Interviewer: A phenylalanine on a helix marks this site on mitochondrial glutaredoxin-2 from Mytilus, the target of an 89-residue minibinder.

The target sequence: MGSQQSSSPSQNKPPTFDTEEHKFIFDNVHNNCVTVFSKTSCIHCTNTKKLFNEIGVPYKAIEINKMESGHKVQEVLADITKQNTVPRVFVNGECIGGASDTRALHQAGQLLRMIQKCKIK

The starting binder: QISIVDEMGLSKEEEEKFYRAWFAFDREIFKKKKILTEKEAKKIFEKTFRKVVGKKLAEAVFKKNDELYEEYGYSLYRYDETEEERKNQ

Designer: That residue is target Phe26, and the binder's second helix lies across it. Every structure and binding outcome here is a computer prediction, with nothing measured. Each mutant alters the binder and is compared with the reference, the best design so far.

Interviewer: Is binding lost with Glu15 to His plus Glu16 to Phe?

Designer: Yes, predicted binding declines. Glu15 grazes target Thr19 and Lys23, and Glu16 rests against target Phe17. The mutant has no reliable pose, so the cause is unclear.

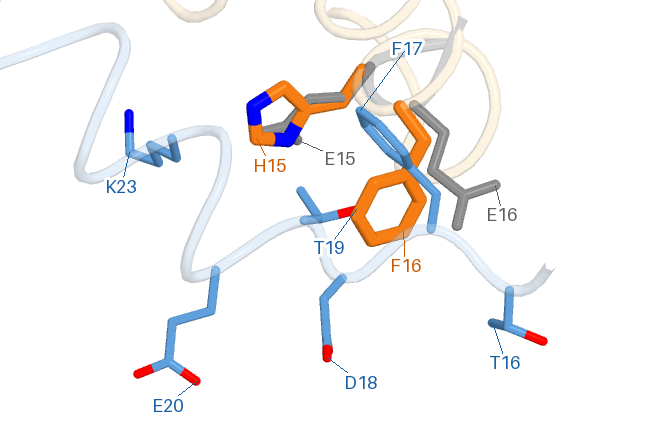
Glu15 to His and Glu16 to Phe overlaid on the earlier pose near target Phe17, Thr19 and Lys23, with old side chains gray, new ones orange and target residues blue. The close-ups each come from a single predicted structure, whose polar contacts are dashed; the text counts only contacts that most of the models share.

Interviewer: How does a mutant with Glu15 to Arg and Tyr72 to Asp bind?

Designer: Far more tightly, the model predicts, and it becomes the reference. Arg15 forms a salt bridge with target Asp18, which glutamate cannot do, while Asp72 only brushes target Ile120. The charge pairing plausibly helps, but neither mutation is tested alone.

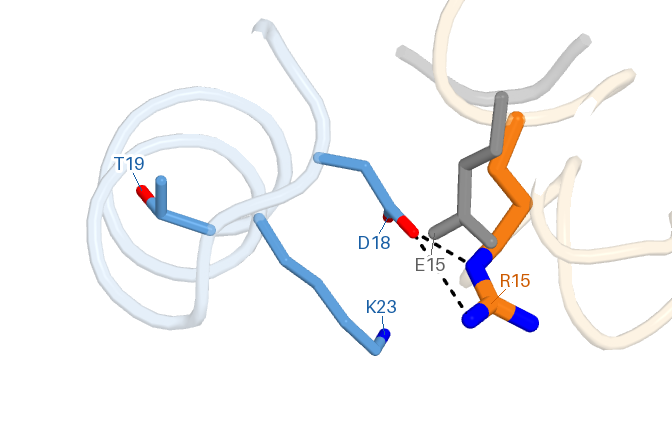
Glu15 to Arg beside target Asp18, Thr19 and Lys23.

Interviewer: Is complex formation favored or disfavored by Asp26 to Gln?

Designer: Strongly favored in the prediction, so this is the new reference. Asp26 sits near the like charge of target Glu94. Neutral, longer Gln26 touches target Ile80 and hydrogen-bonds to the backbone of target Gly93 and Cys95. It probably both relieves repulsion and suits the exposed backbone there.

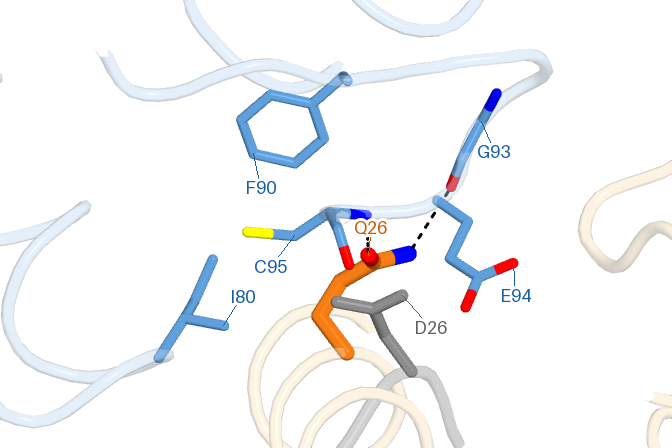
Asp26 to Gln among target Ile80, Gly93, Glu94 and Cys95.

Interviewer: Is binding enhanced by Tyr74 to Leu with Glu85 to Arg?

Designer: No, predicted binding is essentially unaltered. Loop position 74 trades glancing contact with target Phe26 and His30 for packing against target Ile120, and position 85 loses its salt bridge to target Lys117. The effects may cancel, or both be small.

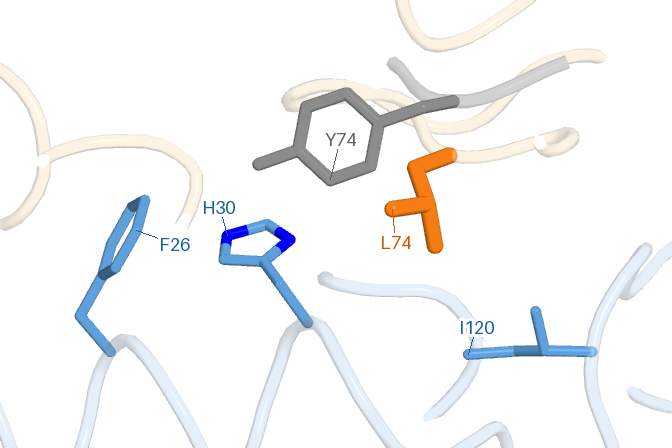
Tyr74 to Leu with target Phe26, His30 and Ile120.

Interviewer: Any binding penalty from Leu76 to Ala and Arg78 to Phe?

Designer: None predicted, and no bonus either. Alanine still reaches target Phe26. Arg78's hydrogen bond to the backbone of target Asn92 gives way to a ring against target Glu94. These loop positions seem permissive.

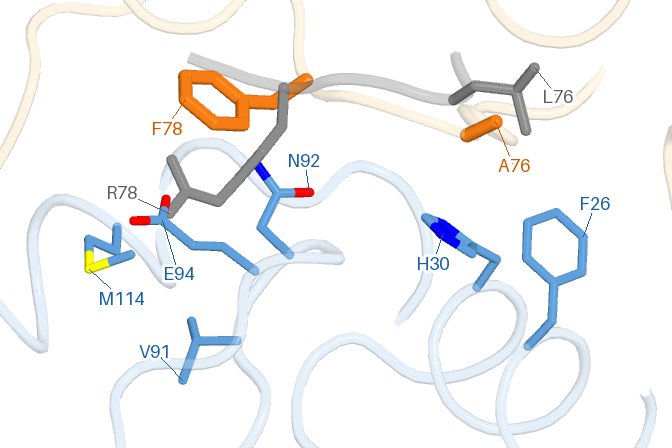
Leu76 to Ala and Arg78 to Phe near target Phe26, Asn92 and Glu94.

Interviewer: Will the target be bound less tightly after Trp22 to Tyr and Phe30 to Asp?

Designer: Yes, far less tightly in the model. Trp22 spans target Ile25, Phe26, Val29 and His30; tyrosine keeps the hydrogen bond to His30 but misses the aliphatic residues. Phe30 covers target Thr81, Ile96 and Gly97, where aspartate makes no lasting contact. Lost nonpolar packing at either position could be responsible.

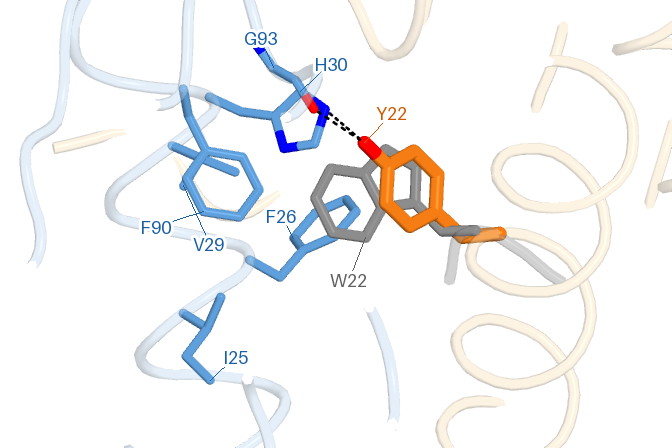
Trp22 to Tyr facing target Ile25, Phe26, Val29 and His30.

Interviewer: Is binding lost with Trp22 to Met and Thr82 to Tyr?

Designer: Yes, predicted binding falls sharply, with no dependable pose. Methionine lacks tryptophan's broad ring and hydrogen-bond donor, while Thr82 only skims target Lys117. I suspect position 22, though the new tyrosine could contribute.

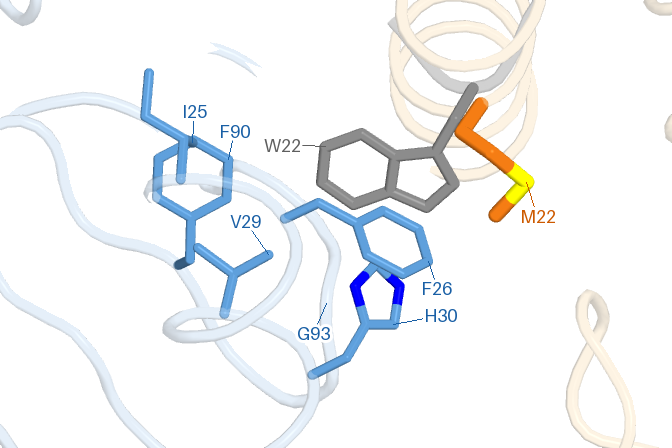
Trp22 to Met by target Ile25, Phe26, Val29 and His30.

Interviewer: How does the mutant with Trp22 to Asn and Arg27 to Asn compare?

Designer: It is predicted to bind far more weakly, again without a trustworthy pose. Small, polar asparagine seems a poor substitute for the tryptophan ring, but Arg27's salt bridge to target Asp79 is removed too.

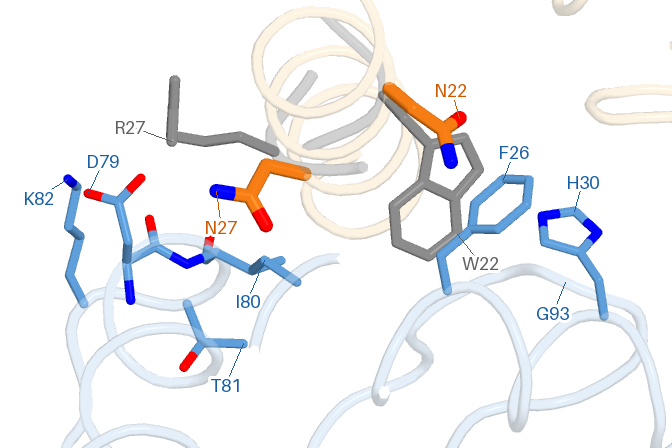
Trp22 to Asn and Arg27 to Asn overlaid on the earlier pose near target Phe26, His30, Asp79 and Ile80.

Interviewer: Does Glu16 to Arg favor or disfavor the complex?

Designer: Neither; predicted formation is unaffected. Glutamate touches target Phe17 and Thr19, arginine only Thr19. Charge seems unimportant at this spot on the helix.

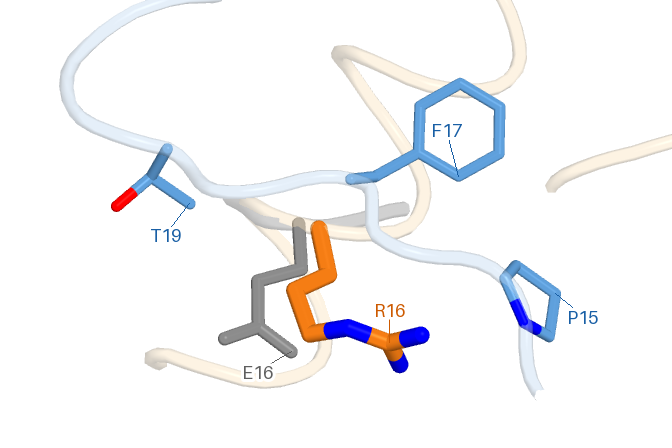
Glu16 to Arg near target Phe17 and Thr19.

Interviewer: Do Gln26 to Tyr and Ser75 to Leu enhance binding?

Designer: No, predicted binding is greatly diminished, and no pose is convincing. Ser75 merely brushes target His30, whereas Gln26 bonds to the target's backbone. A bulky ring may not fit there, though the leucine cannot be cleared.

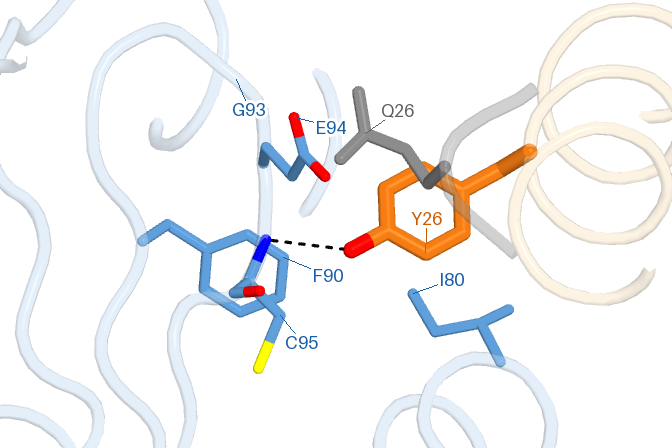
Gln26 to Tyr among target Ile80, Gly93, Glu94 and Cys95.

Interviewer: Any penalty from Arg78 to Val?

Designer: The model shows neither penalty nor bonus. Valine still leans on target Asn92 without bonding to its backbone, so that hydrogen bond looks dispensable.

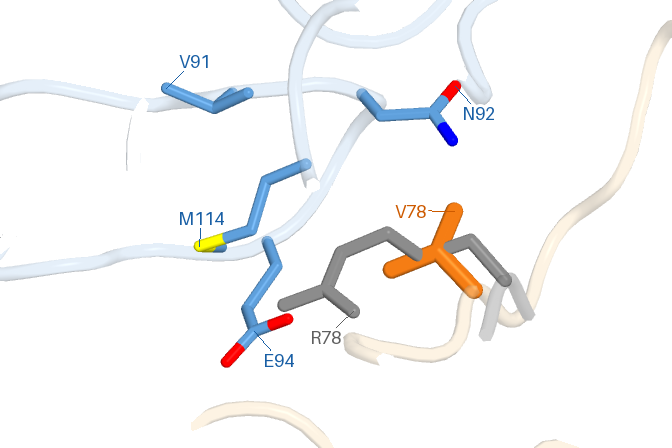
Arg78 to Val beside target Asn92 and Glu94.

Interviewer: Will the target be held less tightly after Arg27 to Ser?

Designer: No, about equally tightly, as computed. The salt bridge to target Asp79 goes, but so does the nearby like charge of target Lys82. Serine still touches target Ile80 and bonds to its backbone. This tolerance hints that losing Trp22 is what hurts the double asparagine mutant.

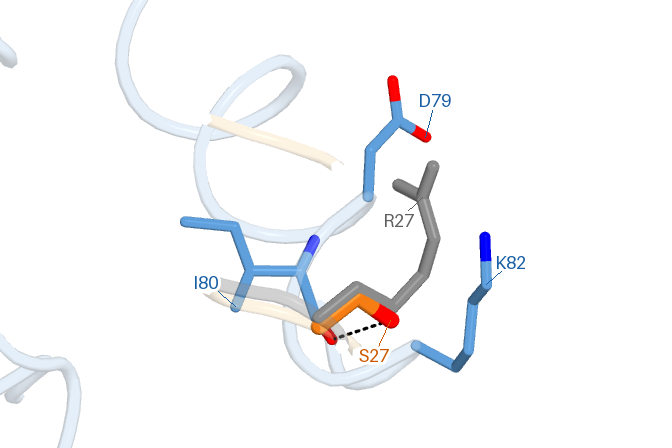
Arg27 to Ser with target Asp79, Ile80 and Lys82.

Interviewer: Is binding lost with Gln26 to Arg?

Designer: Yes, predicted binding declines steeply. Arginine forms a salt bridge with target Glu94 and bonds to the backbone of target Asn92, but glutamine's backbone bonds vanish and the pose shifts. Fit apparently matters more here than opposite charge.

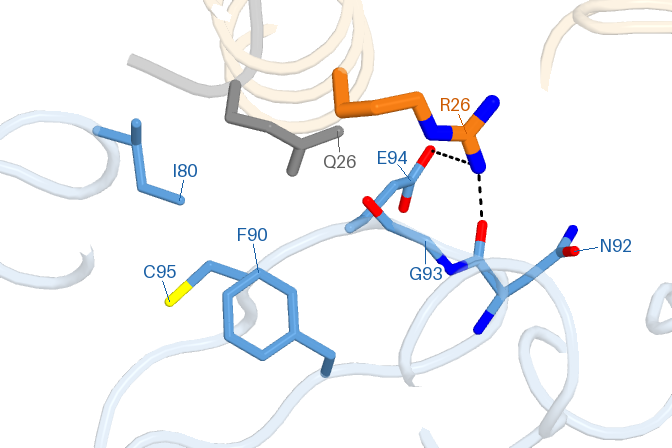
Gln26 to Arg near target Asn92, Gly93, Glu94 and Cys95.

Interviewer: How does the Asp80 to Tyr mutant bind?

Designer: More tightly in the model, and it becomes the reference. Both side chains at this loop position touch target Met114, but aspartate also puts a negative charge near target Glu94. Tyrosine removes that and probably suits the nonpolar methionine better. The gain comes even though Trp22 loses its hydrogen bond to target His30.

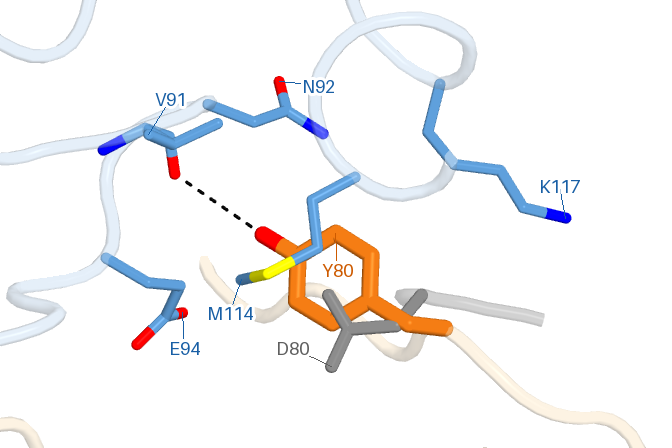
Asp80 to Tyr beside target Glu94, Met114 and Lys117.

Interviewer: Is the complex favored or disfavored by Leu76 to Phe?

Designer: Neither, according to the prediction. Phenylalanine meets target Phe26 just as leucine does, and the extra bulk brings no evident benefit.

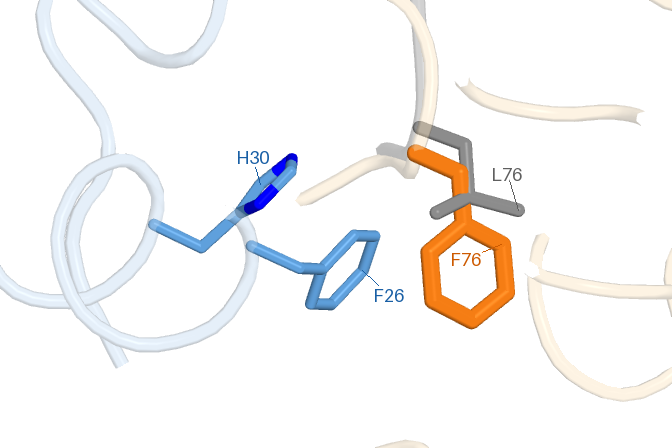
Leu76 to Phe by target Phe26 and His30.

Interviewer: Is binding enhanced by Glu16 to Lys?

Designer: No, it is expected to stay about the same. Like arginine, lysine keeps contact with target Thr19 and lets go of target Phe17.

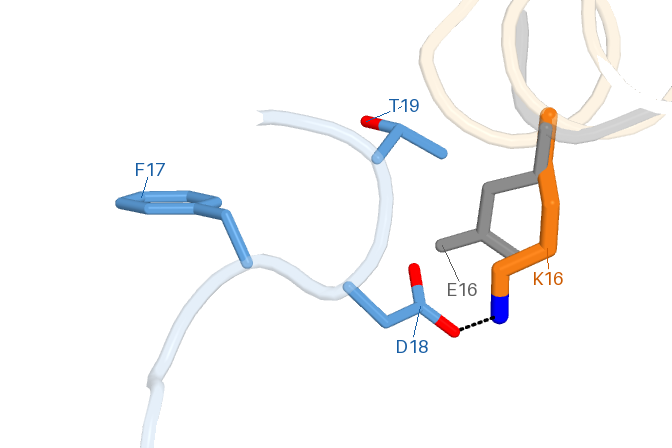
Glu16 to Lys near target Phe17 and Thr19.

Interviewer: Any binding penalty from Phe18 to Tyr?

Designer: Yes, a predicted penalty. Either ring sits against target Phe26, but neighboring binder Tyr19 loses touch with target Thr19 and His22. The added hydroxyl may nudge the helix, though the contacts do not establish that.

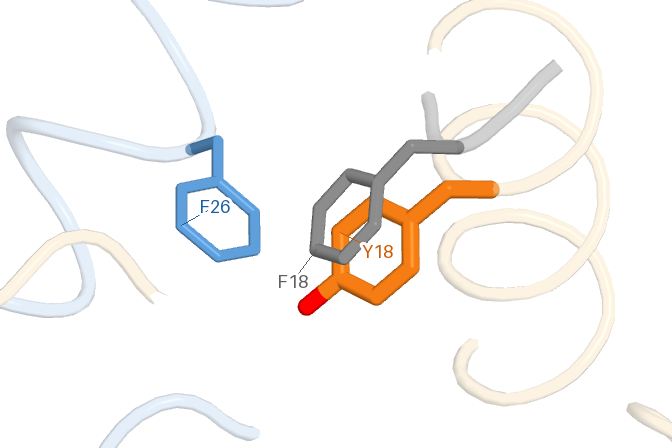
Phe18 to Tyr against target Phe26.

Interviewer: Will the target be bound less tightly after Glu16 to Thr and Tyr80 to Leu?

Designer: No, about as tightly in the model. Threonine retains target Thr19, and leucine touches target Val91 as well as Met114. Position 80 apparently need not be aromatic.

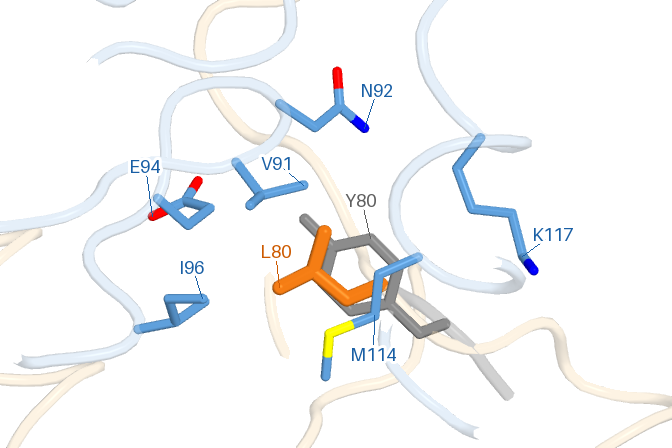
Tyr80 to Leu among target Val91, Glu94 and Met114.

Interviewer: Which design comes out best?

Designer: The one carrying Glu15 to Arg, Asp26 to Gln, Tyr72 to Asp and Asp80 to Tyr. It has a confidently modelled interface and is predicted to bind far better than the start.

Its sequence: QISIVDEMGLSKEEREKFYRAWFAFQREIFKKKKILTEKEAKKIFEKTFRKVVGKKLAEAVFKKNDELYEEDGYSLYRYYETEEERKNQ

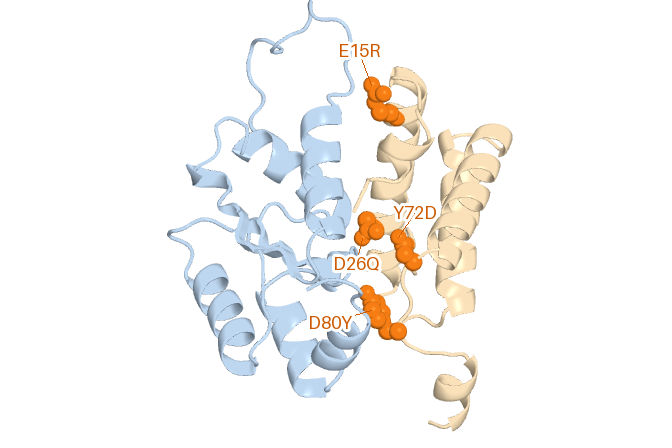
The final complex, with the target pale blue, the binder pale orange and side chains that differ from the start as orange spheres.

Interviewer: What does this target want from a binder?

Designer: The predictions favor an aromatic helix face: binder Phe18, Tyr19 and Trp22 around target Phe26, Phe23 against target Ile25 and Ile80, and Phe30 over target Ile96. Every mutant lacking Trp22 fares far worse, though each carries a second mutation.

They also favor glutamine at binder position 26, bonding to the backbone of target Cys95, and an uncharged, hydrophobic side chain at 80 against target Met114. Arg15 and Asp72 help as a pair, although Arg15's salt bridge does not persist in the final model. Binder positions 16, 27, 76 and 78 accept varied side chains.

The things to avoid are acidic residues near target Glu94, arginine and probably other bulky residues at binder position 26, a hydroxyl on Phe18, and probably any shrinking of the rings at 22 and 30.